The target is the non-heme iron-containing ferritin from Lactobacillus.

Target sequence: MEYPETKEKLNELVINLLHMHMIVRRHHWYMRGSQFLKFHPYLDDLMDELDDQIDGLAERLITIDGSPVATLREVVQLNKIPGEKGSWDFTNTQRLEKIISGYRYLDKLYEEALEASDKEGDYSTNDILTGFHTDLEKRLWMLTAELGQAPDIDA

Starting minibinder sequence: GDEEEFARLLRELLALLARAEARMEAIYEDTDVSLESHSRAPERARAEFDREFRALFSRYLAVARRLGREVTEDDVFDAYVEMRQ

Structure prediction before any mutation:
Amino acid sequence: MEYPETKEKLNELVINLLHMHMIVRRHHWYMRGSQFLKFHPYLDDLMDELDDQIDGLAERLITIDGSPVATLREVVQLNKIPGEKGSWDFTNTQRLEKIISGYRYLDKLYEEALEASDKEGDYSTNDILTGFHTDLEKRLWMLTAELGQAPDIDA
Amino acid sequence: GDEEEFARLLRELLALLARAEARMEAIYEDTDVSLESHSRAPERARAEFDREFRALFSRYLAVARRLGREVTEDDVFDAYVEMRQ
Repeated sequence: MEYPETKEKLNELVINLLHMHMIVRRHHWYMRGSQFLKFHPYLDDLMDELDDQIDGLAERLITIDGSPVATLREVVQLNKIPGEKGSWDFTNTQRLEKIISGYRYLDKLYEEALEASDKEGDYSTNDILTGFHTDLEKRLWMLTAELGQAPDIDA
Repeated sequence: GDEEEFARLLRELLALLARAEARMEAIYEDTDVSLESHSRAPERARAEFDREFRALFSRYLAVARRLGREVTEDDVFDAYVEMRQ
């Protein structure tokens, strides 16, 4: 089997990206209150970016003779990002904090996939992962900056 | 009278929030649908909820004003959260 660790990490990314998309969509649905007009369409942008990553990584996995997860049942059973019931109860800050937490886990998975693809010499996968990893970290920075609108004296 | 109508409309608003929550969670718990179907159902559910909530809240607000009370949409959501706890 060529690139076995890379294939495993790509599938793990696809599973967790799909679950993160479900998490973001739940927050999008329940979101209300202060700054709704700003944050509601912002979550649409997050979902679009997650979709791009899912599509690109699943396509690459197929290209190298892997088999990405294909069912919602598998996503729900195999993901590692804690989900929770949607709720009217969460503030927008709490929702963004939960999204950030999931993105930090995805960032860790990207780093592991970069290590695996580098180790196995899958340079094309490594290049694809580098691009998406950069996109994810930029978004993570933007999300944390949005929450840091309080005094920034400890940064 | 207006006091009874005010209380009744609040109860209807709270029931609407409960039904919307249950509907949305049922959509996410249904793992036998496609990912595409799963993403479209929440959008339709939210649009239906928005229309129903606005209509009902408009009536609630009108009764509140006749009683000399100030109410906001957040007051209804906060009441729901408190009631559920």

All structures and binding outcomes here are computed predictions, not measurements.

## Mutant 1

Are the binder mutations R46→W and F77→I bad news for binding?

Result: No, predicted binding is about the same. In helix 2, W46 gives up arginine's hydrogen bonds to the backbone of target W29 and M31 and rests against target H28, W29 and H40, perhaps an even trade. In helix 3, I77 still meets target R32 and W88. The starting design remains the parent, the best design so far.

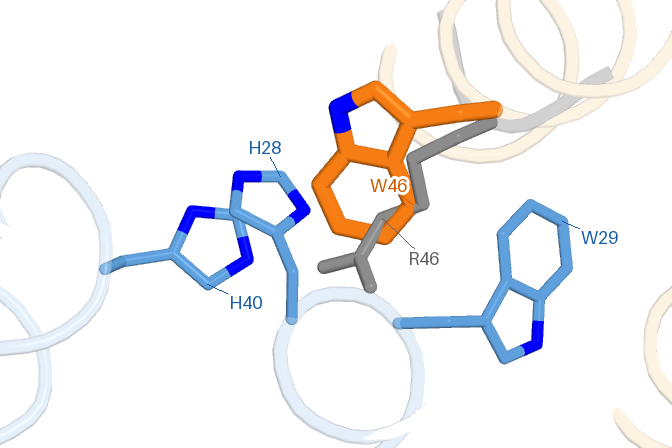
R46→W near target H28, W29 and H40, with the old binder laid onto the new pose, the old side chain gray, the new one orange and target residues blue. Only one of the repeated predictions is pictured each time, with dashes for its possible hydrogen bonds; the discussion ignores those that don't recur across predictions.

## Mutant 2

Do M24→I, E25→L, L35→E and F77→I bring about stronger binding than the parent's?

Result: No, predicted binding is far weaker, and the parent stays. The complex cannot be modelled reliably. Leucine cannot reproduce E25's salt bridge to target R26, and E35 puts a charge where leucine touched target L72. Either could contribute.

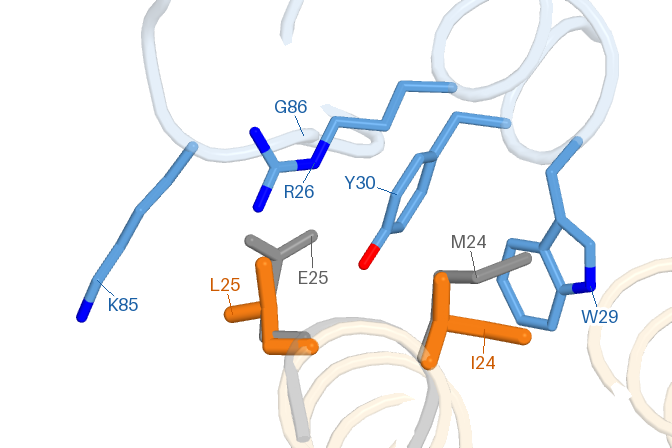
E25→L and M24→I laid onto the parent's pose, near target R26, W29 and Y30.

## Mutant 3

With H38→D, S39→W, R46→L and D74→S swapped in, does the binder hold the target any differently?

Result: Yes, its predicted hold weakens, so the parent stays. No dependable binding arrangement emerges. Possible costs include losing D74's salt bridge to target R32 and placing aspartate where H38 met the nonpolar target residues M22 and L72.

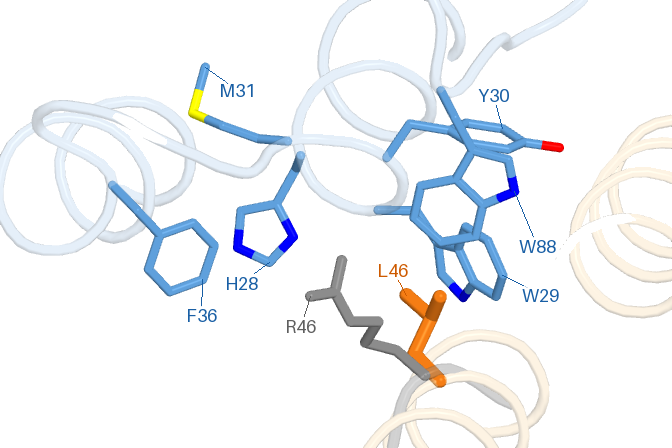
R46→L laid onto the parent's pose, near target H28, W29 and M31.

## Mutant 4

Does L35→F reduce the binder's affinity for the target?

Result: No, it greatly raises predicted affinity. In helix 2, leucine touched target L72, while phenylalanine reaches target L18 as well. The larger ring probably covers this hydrophobic patch more fully, outweighing contacts lost at binder Y28 and T31. This mutant becomes the parent.

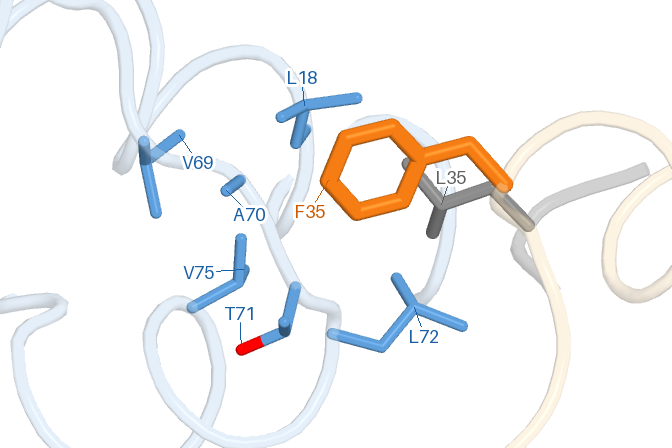
L35→F near target L18, V69, L72 and V75.

## Mutant 5

Do S34→R and F35→R help or harm binding?

Result: They harm predicted binding, and the parent stays. Loop residue R34 only grazes target L18, and R35 makes no lasting contact. The binder shifts, and its D32 loses a salt bridge to target R73. A charged side chain probably suits the hydrophobic patch poorly, though neither mutation is tested alone.

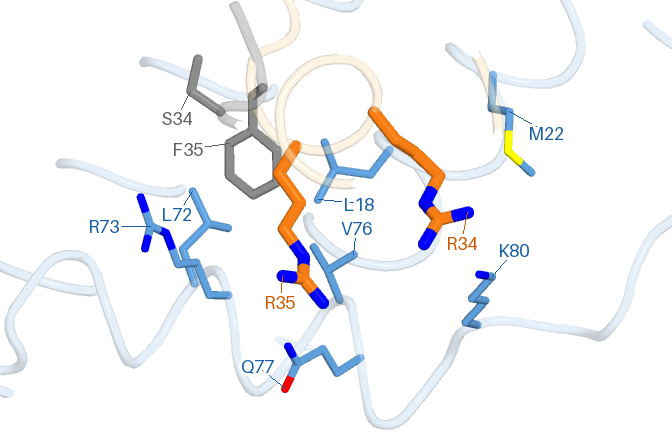
F35→R and S34→R near target L18, M22, L72 and R73.

## Mutant 6

Do H38→I and F77→Q spell trouble for binding?

Result: Yes, predicted binding suffers badly, and neither is kept. Without a trustworthy model of the complex, only the parent offers clues. Isoleucine cannot make H38's hydrogen bond to target R25, and polar glutamine replaces a ring that lay against target R32 and W88.

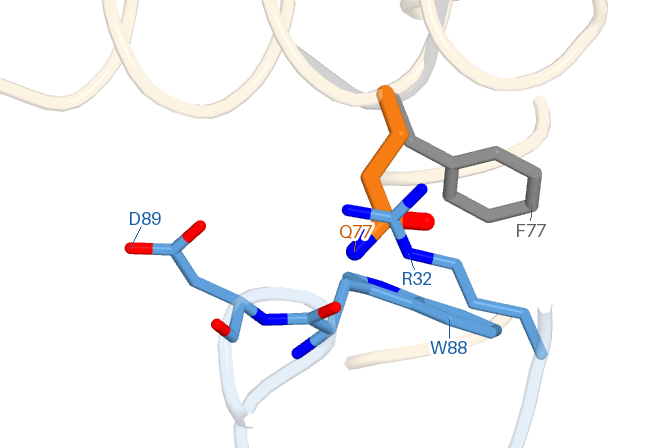
F77→Q laid onto the parent's pose, near target R32, W88 and D89.

## Mutant 7

Do E25→K, Y28→K, F49→Y and F77→N make binding stronger than the parent's?

Result: No, computed binding weakens sharply, and the parent stays. The binder cannot be placed with confidence. E25 and Y28 in helix 1 both contacted target R26, which the new lysines may repel, and N77 offers target W88 less nonpolar surface.

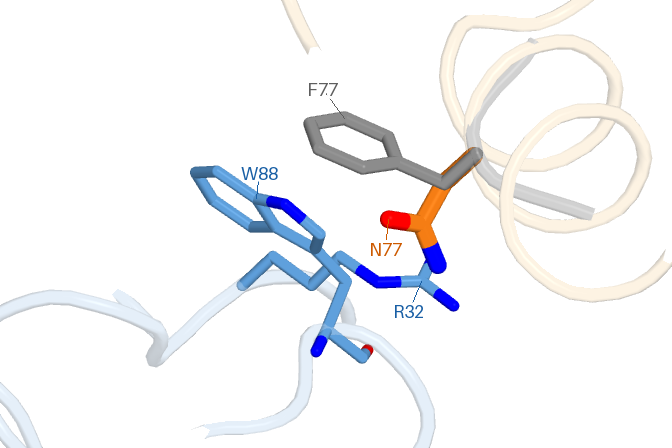
F77→N laid onto the parent's pose, near target R32 and W88.

## Mutant 8

If we swap in A20→S, F35→Y, H38→F and R84→L, does the binder's grip change?

Result: Yes, the predicted grip is far weaker, and the parent stays. Y35 loses target L72, while F38 loses target M22 and the hydrogen bond to target R25. These losses may outweigh two apparent benefits: S20 hydrogen-bonds to target W88, and L84 removes a positive charge near target K85.

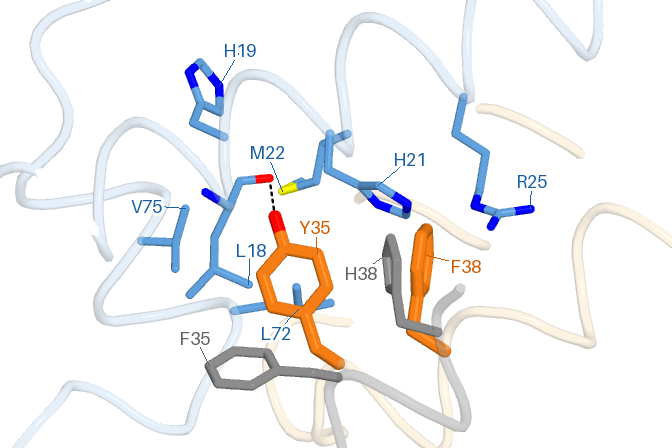
F35→Y and H38→F near target L18, M22, R25 and L72.

## Mutant 9

Do F77→Y and V81→I lower affinity?

Result: No, predicted affinity is about unchanged, so the parent stays. Y77 keeps an aromatic ring against target R32 and W88, and the larger I81 reaches target W88 as well as D89. Elsewhere, binder Y28 gains contacts and A45 loses its touch on target W29.

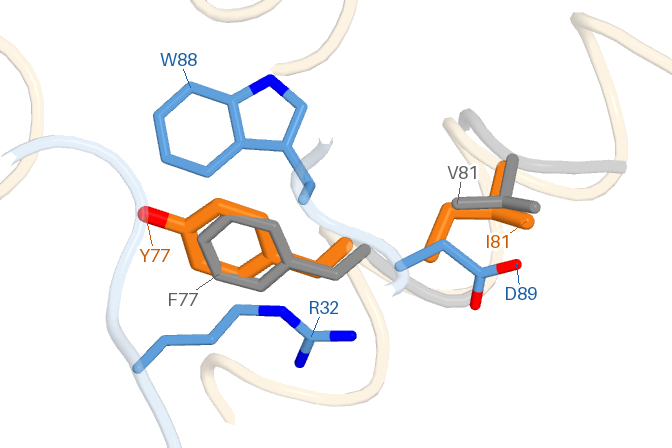
F77→Y and V81→I near target R32, W88 and D89.

## Mutant 10

Put plainly, does H38→F alone help or harm binding?

Result: It harms predicted binding, and the parent stays. Phenylalanine lies against target M22, R25 and L72 but lacks histidine's hydrogen bond to R25. That may be the cost in this setting, although new backbone hydrogen bonds from binder S39 and P42 leave the explanation uncertain.

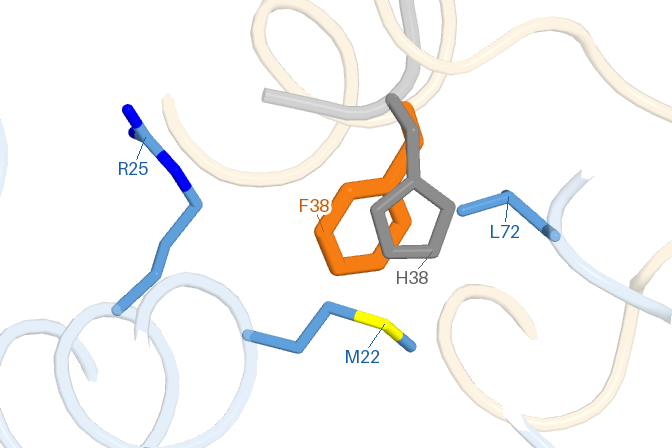
H38→F near target M22, R25 and L72.

## Mutant 11

Is pairing H38→F with P42→S bad news for binding?

Result: No, good news: predicted binding rises. F38 has the same partners as in mutant 10, and S42 touches target R25 as proline did. Binder Y28 and T31 gain hydrogen bonds to the target's backbone. Only P42→S separates this mutant from mutant 10, so serine is favored when F38 is present, perhaps because removing a rigid proline lets helix 2 settle. Both mutations enter the parent.

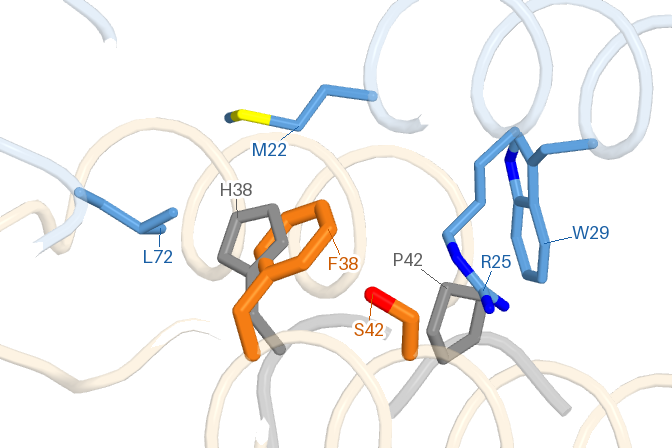
H38→F and P42→S near target M22, R25, W29 and L72.

## Mutant 12

Do M24→F, Y28→W, T31→E and A45→M produce stronger binding than the parent's?

Result: No, modelled binding weakens, and the parent stays. F24 adds contacts with target R26 and Y30, E31 forms a salt bridge with target R73, and M45 only brushes target W29. However, positions 28 and 31 lose their hydrogen bonds to the target's backbone, which may matter more.

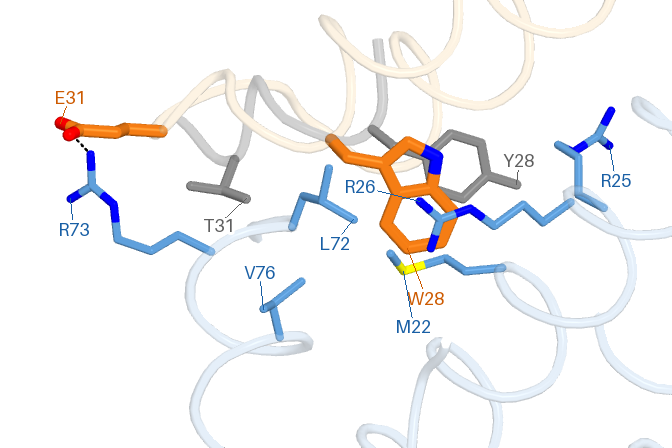
T31→E and Y28→W near target M22, R26, L72 and R73.

## Mutant 13

With E21→L swapped in, does the binder hold on any differently?

Result: Yes, it is predicted to hold less well, and the parent stays. In helix 1, L21 still touches target Y30 and adds a hydrogen bond to it through its own backbone, while binder S42 loses target R25. With further gains nearby, the contacts do not explain the decline.

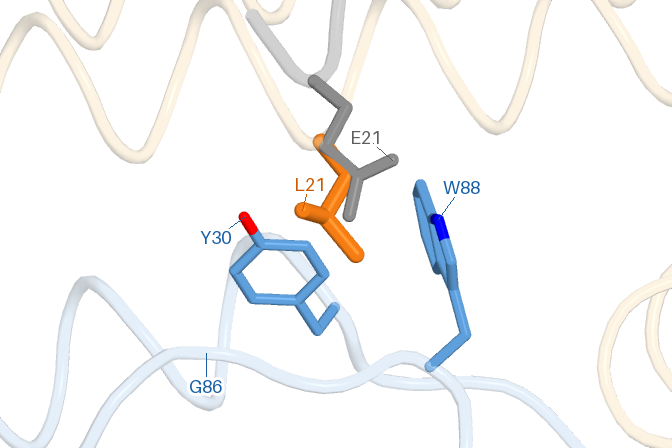
E21→L near target Y30, G86 and W88.

## Mutant 14

Do S39→V and F77→Y reduce affinity?

Result: No, they raise predicted affinity, and both enter the parent. Serine only skimmed target R25, whereas valine rests against it, and Y77 retains target R32 and W88. Valine's added nonpolar surface is a plausible reason, since F77→Y was part of a neutral pair in mutant 9, but no mutant isolates it.

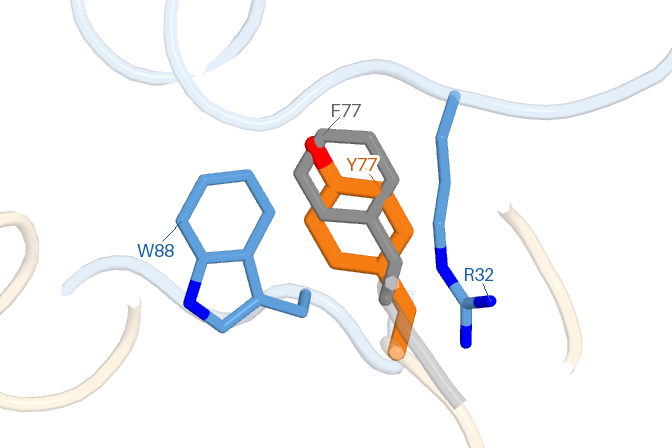
F77→Y near target R32 and W88.

## Mutant 15

Taken together, do L17→I, A18→G, A55→P and V81→I help or harm binding?

Result: They help predicted binding, and all enter the parent. I17 keeps its contact with target W88, I81 now reaches that ring, and binder E21 hydrogen-bonds to it, although binder F49 lets go. A closer fit around W88 may be responsible, but credit cannot be assigned. G18 and P55 make no lasting target contact, and both residue types usually destabilize helices.

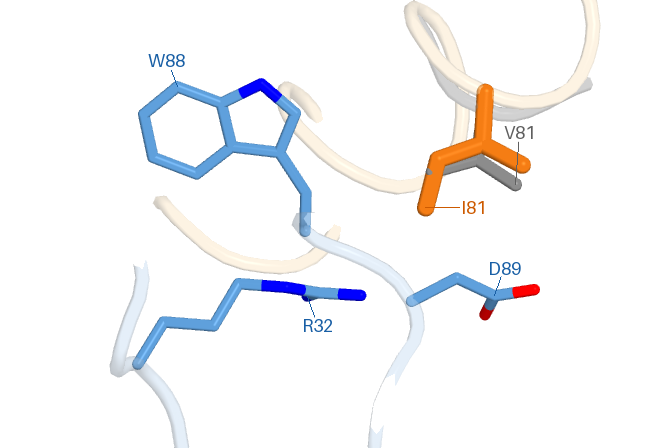
V81→I near target R32, W88 and D89.

## Mutant 16

Is D78→E bad news for binding?

Result: No, the prediction is neutral, and the parent stays. Glutamate keeps the salt bridge from helix 3 to target R32, whose flexible side chain probably accommodates either length of acid.

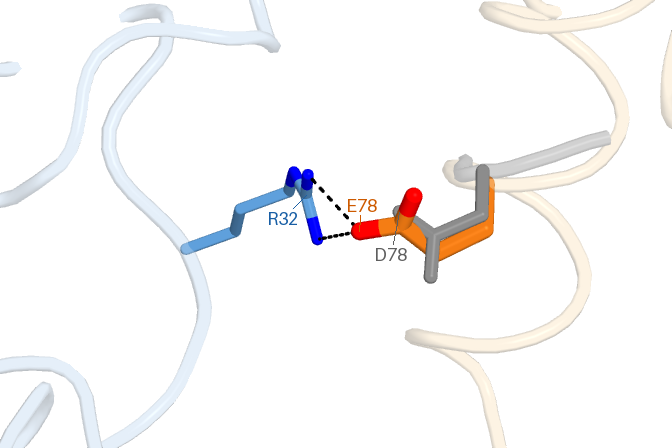
D78→E near target R32.

## Mutant 17

Does D74→E bring about stronger binding than the parent's?

Result: No, predicted binding roughly matches it, and the parent stays. This helix 3 position also keeps its salt bridge to target R32. Binder F49 regains contact with target W88, without evident benefit.

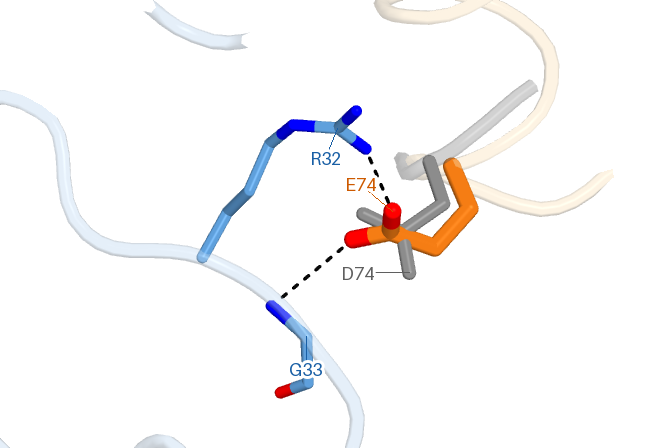
D74→E near target R32 and G33.

## Mutant 18

If we swap in E70→D, does the binder hold the target any differently?

Result: Not really; the predicted hold is much as before, and the parent stays. This loop position keeps its charge and has no stable contact with the target in either form.

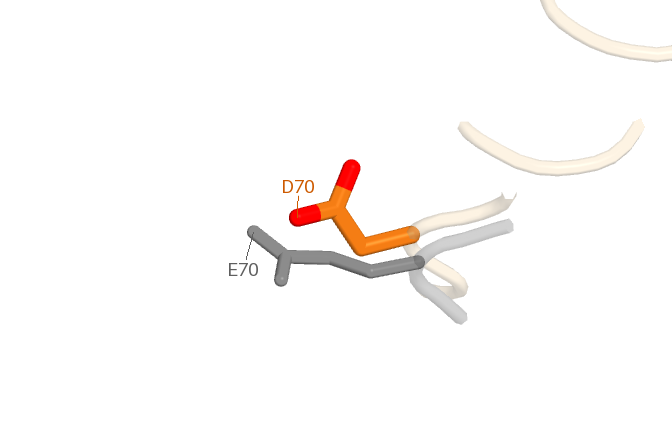
E70→D, with no target residue close enough to be drawn.

## What this target wants

The best design overall is mutant 15, predicted to bind far better than the start, with a confidently modelled interface. It carries L17→I, A18→G, L35→F, H38→F, S39→V, P42→S, A55→P, F77→Y and V81→I.

Final sequence: GDEEEFARLLRELLALIGRAEARMEAIYEDTDVSFESFVRASERARAEFDREFRPLFSRYLAVARRLGREVTEDDVYDAYIEMRQ

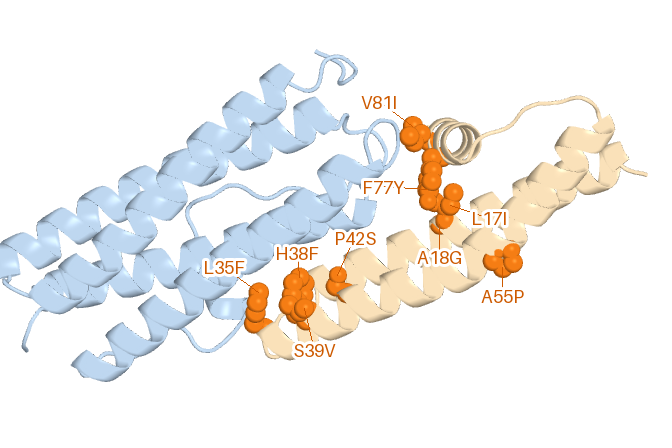
The final complex, with the target pale blue, the binder pale orange and side chains that differ from the start as orange spheres.

The predictions favor hydrophobic coverage of target L18, M22 and L72 by binder helix 2. Phenylalanine at 35 has the clearest support. Phenylalanine at 38 is favored together with serine at 42, but not with proline there. Nearby, binder V39 and S42 lie against target R25, and binder E43 forms a salt bridge with it.

Around target W88, the favored design places nonpolar or aromatic side chains at binder positions 17, 77, 80 and 81, with a hydrogen bond from E21. Binder M24 covers target W29 and Y30, and binder R46 also engages W29. Acidic binder residues meet the target's arginines: E25 pairs with R26, D32 with R73, and either aspartate or glutamate at 74 and 78 with R32. Binder Y28 and T31 add hydrogen bonds to the target's backbone.

The predictions disfavor leucine at 21. They also argue against charged residues at 35, glutamine or asparagine at 77, removing the acid at 25 and replacing the tyrosine at 28, though those warnings rest on mutants with several changes at once.